Mutating a Minibinder Against Immunity Protein 42

The target is Immunity protein 42 from Morganellaceae, possibly a single domain of it.

Target sequence: MYYFEFSYPDGTVSENFILEKYRDFFMSYSENKYIWTKSHTTLASRYFSENRKIISTLFFSHHSEQGTFSLLYSHGSSGFYSLGDKDKMDQLIDLDGQLDLIFVGACIPPEKAFLAIEDFAKNPLEPSERIDWINAKDIDMTEKYRLLGLDDLEDLD

Starting minibinder: MKRKLTKREQRILDKLADKIDELIEALGDDNIEAEVDEDSISVYFYSDKGVTIDTVFMSDDGALIDNGPILKSLKSKLNHKLNN

Here is the predicted structure of the unmutated complex.
Amino acid sequence: MYYFEFSYPDGTVSENFILEKYRDFFMSYSENKYIWTKSHTTLASRYFSENRKIISTLFFSHHSEQGTFSLLYSHGSSGFYSLGDKDKMDQLIDLDGQLDLIFVGACIPPEKAFLAIEDFAKNPLEPSERIDWINAKDIDMTEKYRLLGLDDLEDLD
Amino acid sequence: MKRKLTKREQRILDKLADKIDELIEALGDDNIEAEVDEDSISVYFYSDKGVTIDTVFMSDDGALIDNGPILKSLKSKLNHKLNN
């Protein structure tokens, strides 16, 4: 039987969707932002097959200075980033100096992040239709690979 | 059936696997293991409560998808160990 693992801003984890823990945080973000920054900088909620294989993931990175979030939805062999500002998708920042890299253009307000996790709970097999996404294939990954030390391949055949 | 990765895609994964192995080796923690597949790398974090798995994979369209910040997590653990 298929099941969820929901990770919540306060650091708790549950197989059950607890609406209040997401809604209260994201929809009253200014009041509750301190909860996240004390617990962790990233958060992942996952959907599993009956054999404990990851089917899909909704991954969050918190940009605490801006009060925004970068989301990554993955399913099977596909990945999608939340799309906030397409003109900034070529800009990459390291949120904590420890390679917590996000594309600036992927950052969206808390209210849209809430829509995404709510829709993930309703249908984890598709990205939310209530926010905009960009397929990872359409993003220039050159700078990401360079910062990670993965790409000096421009000199290779 | 899985698609065959391009040479560039395979080299990216190989380099990432090497970086992950280096960090795991530096940590020396028997409760952290890596598994490398053709198109993905999974890192297993074992504890008394079970196992947590972080995976990075190469998408069908050639994009590196990180379902968990593996390098960040390993670097953070190593920095904590070295500062104690």
């Amino acid at each position: 039987m298929y099941y969820f693992e929901f990770s919540y801003p306060d650091g708790t984890v549950s197989e059950n969707f607890i609406l209040e823990k997401y809604r209260d945080f994201f929809m009253s973000y200014s009041e509750n932002k301190y909860i996240w920054t004390k617990s962790h900088t990233t958060l992942a909620s996952r959907y599993f097959s009956e054999n404990r294989k990851i089917i899909s993931t909704l991954f969050f990175s918190h940009h605490s200075e801006q009060g925004t979030f970068s989301l990554l939805y993955s399913h099977g062999s596909s990945g999608f980033y939340s799309l906030g500002d397409k003109d900034k998708m070529d800009q990459l920042i390291d949120l904590d100096g420890q390679l917590d890299l996000i594309f600036v253009g992927a950052c969206i307000p808390p209210e849209k992040a809430f829509l995404a996790i709510e829709d993930f709970a309703k249908n984890p097999l598709e990205p939310s239709e209530r926010i905009d996404w960009i397929n990872a294939k359409d993003i220039d990954m050159t700078e990401k690979y360079r910062l990670l030390g993965l790409d000096d391949l421009e000199d290779l055949d | 059936m899985k698609r065959k990765l391009t040479k560039r895609e395979q080299r990216i994964l190989d380099k990432l696997a090497d970086k992950i192995d280096e960090l795991i080796e530096a940590l020396g923690d028997d409760n952290i293991e890596a598994e490398v597949d053709e198109d993905s790398i999974s890192v297993y974090f074992y504890s008394d409560k079970g196992v947590t798995i972080d995976t990075v994979f190469m998408s069908d369209d050639g994009a590196l998808i990180d379902n968990g910040p593996i390098l960040k997590s390993l670097k953070s653990k190593l920095n904590h160990k070295l500062n104690n």

Every structure and binding outcome here is a computed prediction, with no experimental measurement behind it.

With the starting minibinder as the template, the first mutant, Ile53Ser/Asn67Thr/Pro69Val, is predicted to diminish binding. The binder's loop residue Asn67 donates or accepts a hydrogen bond with the target's Ser74, whereas the shorter threonine only grazes target Leu148 and Leu150. Valine keeps the proline's contact with target Phe59, and position 53 remains marginal. Elsewhere, binder Phe57 leaves target Ser74 and binder Asn79 gains a hydrogen bond to target Gln98. The losses at Ser74 may matter, but no single mutation can be blamed.

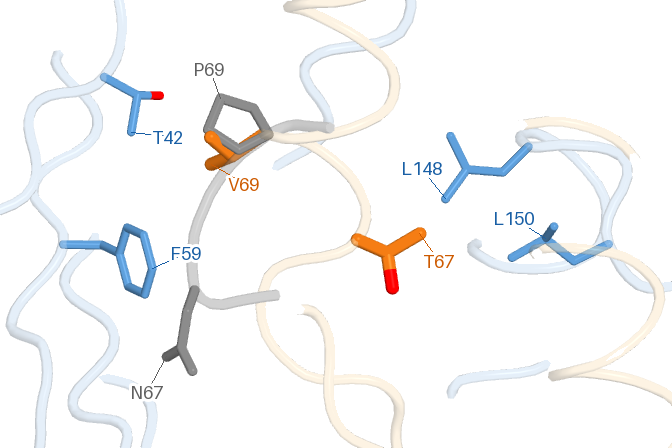
Asn67Thr and Pro69Val near target Phe59, Leu148 and Leu150, with old side chains gray, new ones orange and target residues blue. Each close-up shows one of several predicted models, with close polar atoms joined by dashes; the text goes by what most predictions agree on, which may be fewer bonds.

With Leu64Val, predicted affinity decreases sharply. Leu64, on the binder's fourth strand, rests against the target's Tyr145 and hydrogen-bonds to it through the backbone. The mutant has no reliably modelled binding position. Valine is also hydrophobic, but it is shorter and branches nearer the backbone, so leucine's reach and shape probably count.

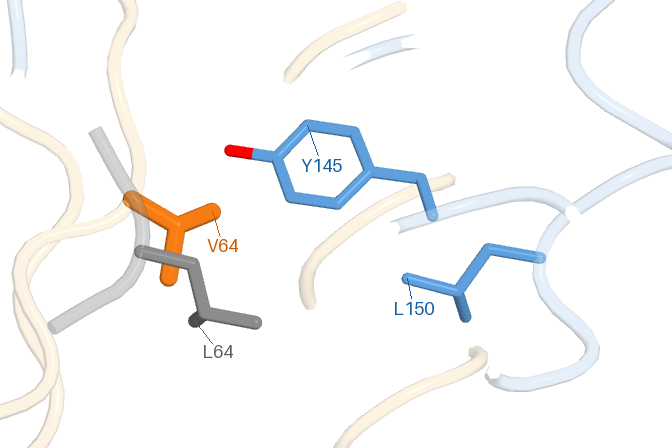
Leu64Val beside target Tyr145 and Leu150.

Phe57Ser/Pro69Tyr is expected to be a weaker binder. The ring of Phe57, on the binder's third strand, lies against target Ser74 and Ser77, while serine makes no lasting contact. Tyr69 still meets target Phe59, but the binder shifts, losing the hydrogen bonds from its Asp60 and Asn67 to target Ser77 and Ser74, along with the contact between its Ile65 and target Leu72. Either removing one ring or adding the other could cause the shift.

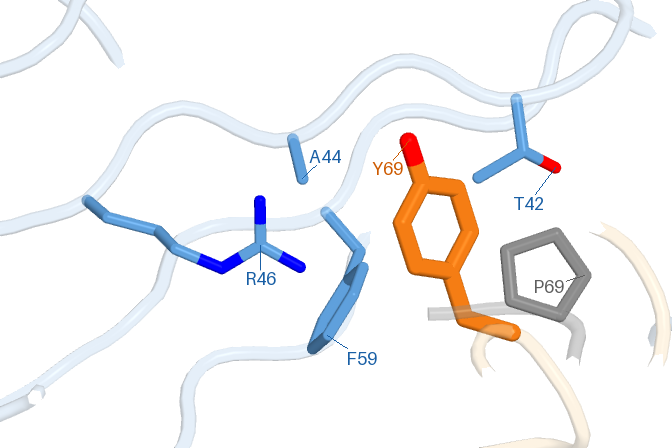
Pro69Tyr among target Thr42, Ala44, Arg46 and Phe59.

The pair Lys15Met/Ile53His is predicted to boost binding. In the binder's first helix, methionine retains the lysine's contact with target Leu150 and also reaches Asp152. On the third strand, histidine settles against target Ile54, which isoleucine only brushed. An uncharged chain beside a leucine and a closer fit at Ile54 are both plausible benefits, though their shares cannot be separated. This mutant becomes the template.

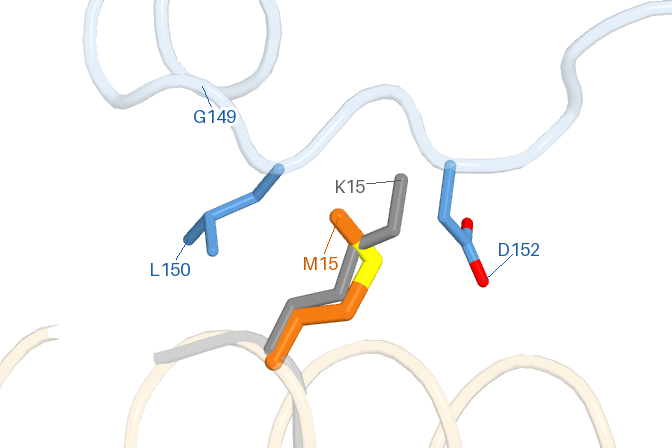
Lys15Met beside target Gly149, Leu150 and Asp152.

When Ala63Val is added, predicted affinity increases. Alanine, on the binder's fourth strand, touches only the target's Ala136, whereas valine extends to Lys137 and Met141 as well. Its extra methyl groups appear to fill space against these helical residues, burying more nonpolar surface. Val63 joins the template.

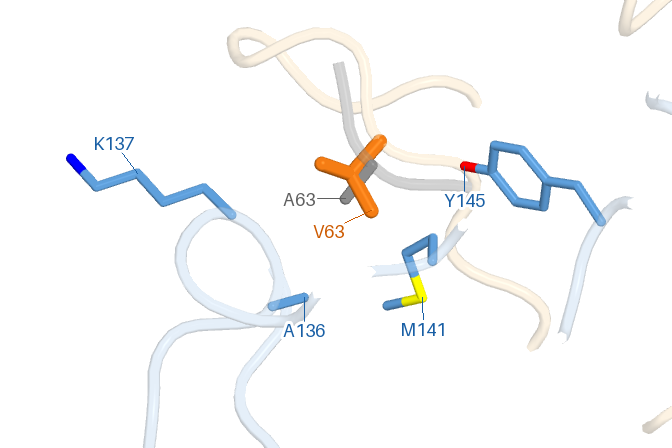
Ala63Val with target Ala136, Lys137, Met141 and Tyr145.

Ile12Phe/Gly68Val is expected to be a much weaker binder. In the template, Ile12 of the first helix lies against target Tyr145 and Leu150, and the loop residue Gly68 just skims target Phe59. The mutant cannot be placed on the target with confidence. A phenyl ring might crowd the hydrophobic patch, or valine might deny the loop a backbone shape open to glycine.

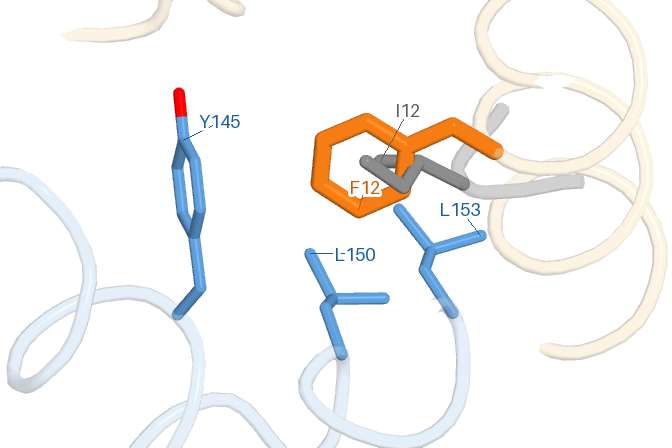
Ile12Phe near target Tyr145, Leu150 and Leu153.

For Lys19Trp/Ser59Thr, predicted affinity decreases greatly. Lys19, in the binder's first helix, lies along target Gly149 and Leu150, but the rigid tryptophan gives up both and hardly reaches Leu148. Thr59, on the third strand, contacts target Ser77 and Ser78 more fully than serine did, and binder Asn67 gains target Phe59. However, binder Arg11 leaves target Leu156, and binder Lys72 loses its hydrogen bond to target Thr41. These scattered losses seem to outweigh the gains.

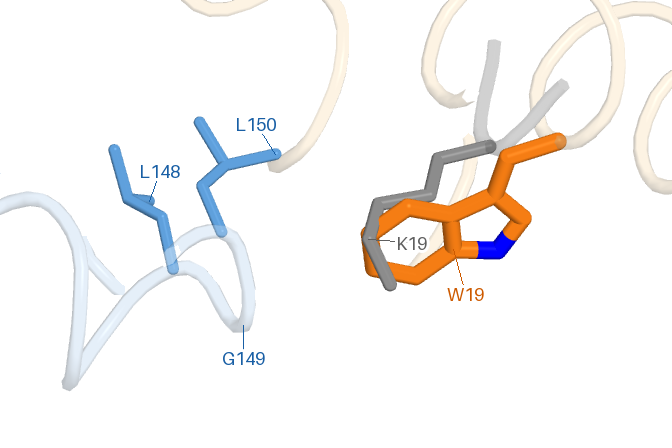
Lys19Trp beside target Leu148, Gly149 and Leu150.

His53Trp/Val63Glu is predicted to diminish binding severely. The template's His53 sits against target Ile54 and now makes a backbone hydrogen bond to Arg46, while its Val63 covers target Ala136, Lys137 and Met141. No dependable complex emerges for the mutant. Tryptophan may be too bulky, and glutamate brings charge to a largely nonpolar contact, but the pairing leaves the cause open.

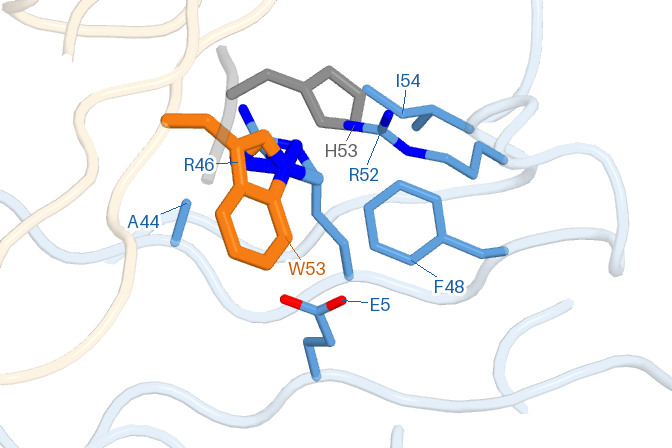
His53Trp surrounded by target Arg46, Phe48, Arg52 and Ile54.

The mutant Asp54Ala/Leu64Glu is expected to be a far weaker binder. Asp54, on the binder's third strand, forms a salt bridge with target Arg46 that alanine cannot make, and Glu64 puts a carboxylate where leucine met target Tyr145. The modelled arrangement becomes uncertain. Since changing Leu64 alone can have this effect, the value of the salt bridge remains unresolved.

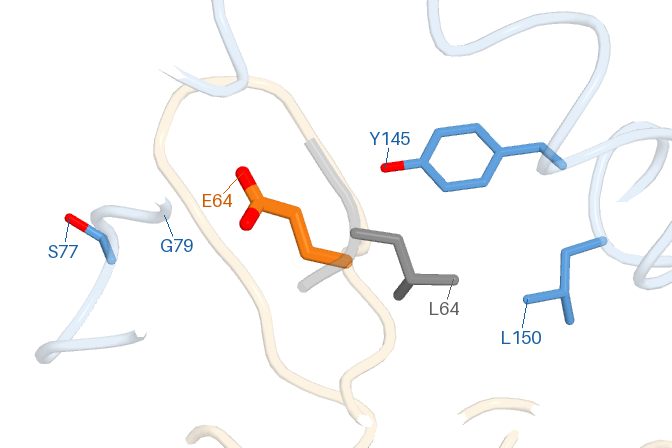
Leu64Glu near target Tyr145 and Leu150.

Arg11Lys leaves predicted affinity essentially unchanged. Arginine, in the binder's first helix, touches target Leu153 and Leu156, and lysine keeps only Leu156. Binder Ile12 also loses target Leu150, while binder Lys19 picks up Leu148. Either long, positive side chain apparently serves here, and the template keeps Arg11.

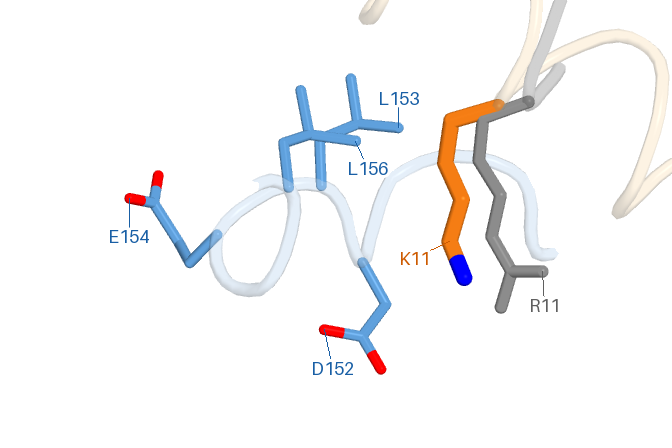
Arg11Lys alongside target Asp152, Leu153 and Leu156.

Combining His53Gln/Leu64His/Leu71Arg is predicted to diminish binding drastically. The mutations replace the binder's ring at target Ile54, put a polar ring in place of its leucine at target Tyr145, and add charge to its second helix where Leu71 lightly touches target Leu148. No trustworthy placement results. This agrees with a need for leucine at position 64, although the other mutations may contribute.

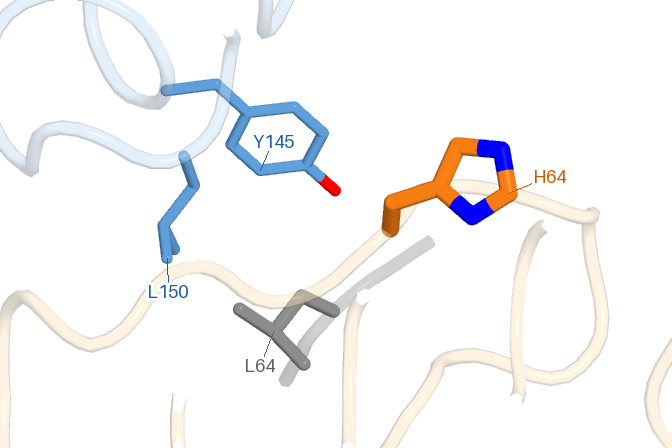
Leu64His, overlaid on the template's pose, with target Tyr145 and Leu150.

With Ile65Arg, predicted affinity decreases steeply. Ile65, on the binder's fourth strand, nestles against target Leu72 and Gly79, and with arginine there the prediction fails to settle on a complex. A glycine lets a neighbouring side chain approach the backbone closely, so this spot probably suits a compact hydrophobic group better than a long, charged one.

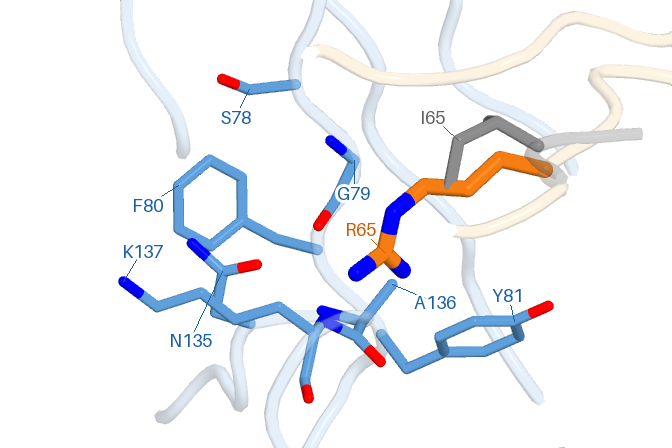
Ile65Arg, overlaid on the template's pose, near target Ser78, Gly79 and Phe80.

Val63Glu on its own is expected to make a much weaker binder. Valine's fit against target Ala136, Lys137 and Met141 gives way to an unreliable model of the complex. Although Lys137 might seem a natural partner for glutamate, the cost of stripping water from the carboxylate probably dominates. This mutation is enough to account for the earlier His53Trp/Val63Glu result, so the effect of Trp53 is unknown.

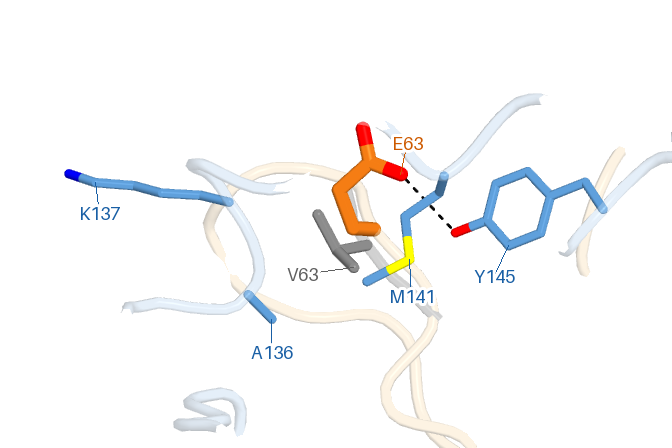
Val63Glu with target Ala136, Lys137, Met141 and Tyr145.

For His53Thr/Ile65Ser/Lys72Phe, predicted affinity decreases by a wide margin. Lys72, in the binder's second helix, hydrogen-bonds to target Thr41 and lies against Gln98, Leu99 and Asp100, and a phenylalanine side chain cannot supply that bond. Ser65 removes hydrophobic bulk from beside target Leu72 and Gly79, and Thr53 removes the ring at target Ile54. The mutant finds no convincing position, and any of these changes could be responsible.

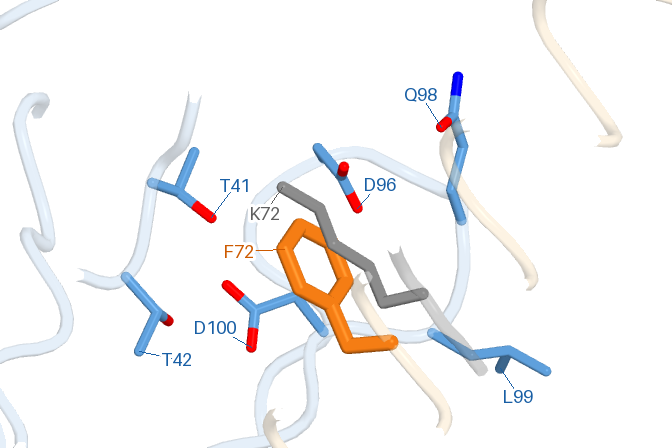
Lys72Phe among target Thr41, Asp96, Gln98, Leu99 and Asp100.

Pro69Ser/Lys72His/Lys75Arg is predicted to boost binding. In the binder's second helix, His72 trades the hydrogen bond to target Thr41 for one to Asp96 and keeps the contacts with Gln98, Leu99 and Asp100. Arg75 adds target Gln98 to the lysine's contact with Leu99, and binder Asn79 also meets Gln98. Ser69 holds target Phe59 but releases Thr42, and binder Leu16 leaves target Leu150. A better fit to the target's polar loop may explain the gain, though no mutation is isolated. All three are kept.

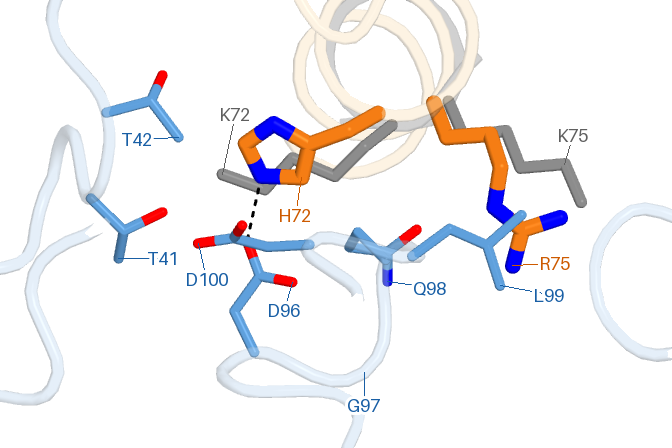
Lys72His and Lys75Arg near target Thr41, Asp96, Gln98, Leu99 and Asp100.

The best design therefore carries Lys15Met/Ile53His/Ala63Val/Pro69Ser/Lys72His/Lys75Arg. Its interface is modelled with confidence, and it is expected to be a far stronger binder than the starting design.

Final sequence: MKRKLTKREQRILDMLADKIDELIEALGDDNIEAEVDEDSISVYFYSDKGVTHDTVFMSDDGVLIDNGSILHSLRSKLNHKLNN

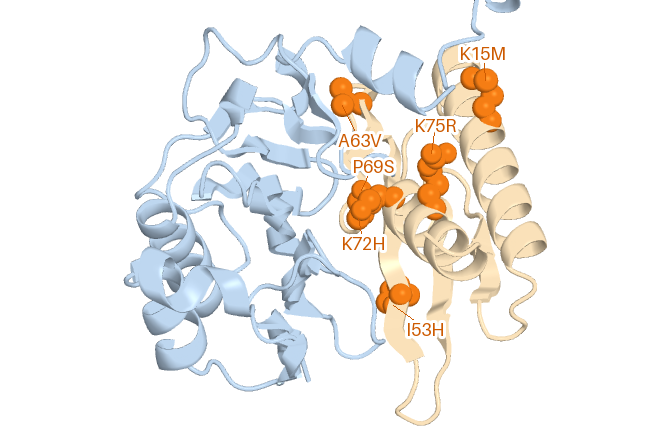
The final complex, with the target pale blue, the binder pale orange and the mutated side chains as orange spheres.

Against this target, the predictions most clearly favor well-fitted aliphatic side chains on the binder's fourth strand: valine at 63 against target Ala136, Lys137 and Met141, leucine at 64 against Tyr145, and isoleucine at 65 against Gly79. Charge at 63 or 65 is best avoided, as is shortening Leu64 to valine.

The surrounding preferences rest mostly on combined mutations and are less certain. The first helix favors Ile12, Met15 and Lys19 around target Leu150, with arginine or lysine at 11, and mutants with aromatic rings at 12 or 19 fare poorly. The third strand retains His53 at target Ile54, Asp54 paired with target Arg46, and Phe57 over target Ser74 to Ser77. Finally, the predictions favor serine at 69 beside target Phe59, together with polar histidine at 72 and arginine at 75 facing the target's loop from Asp96 to Asp100.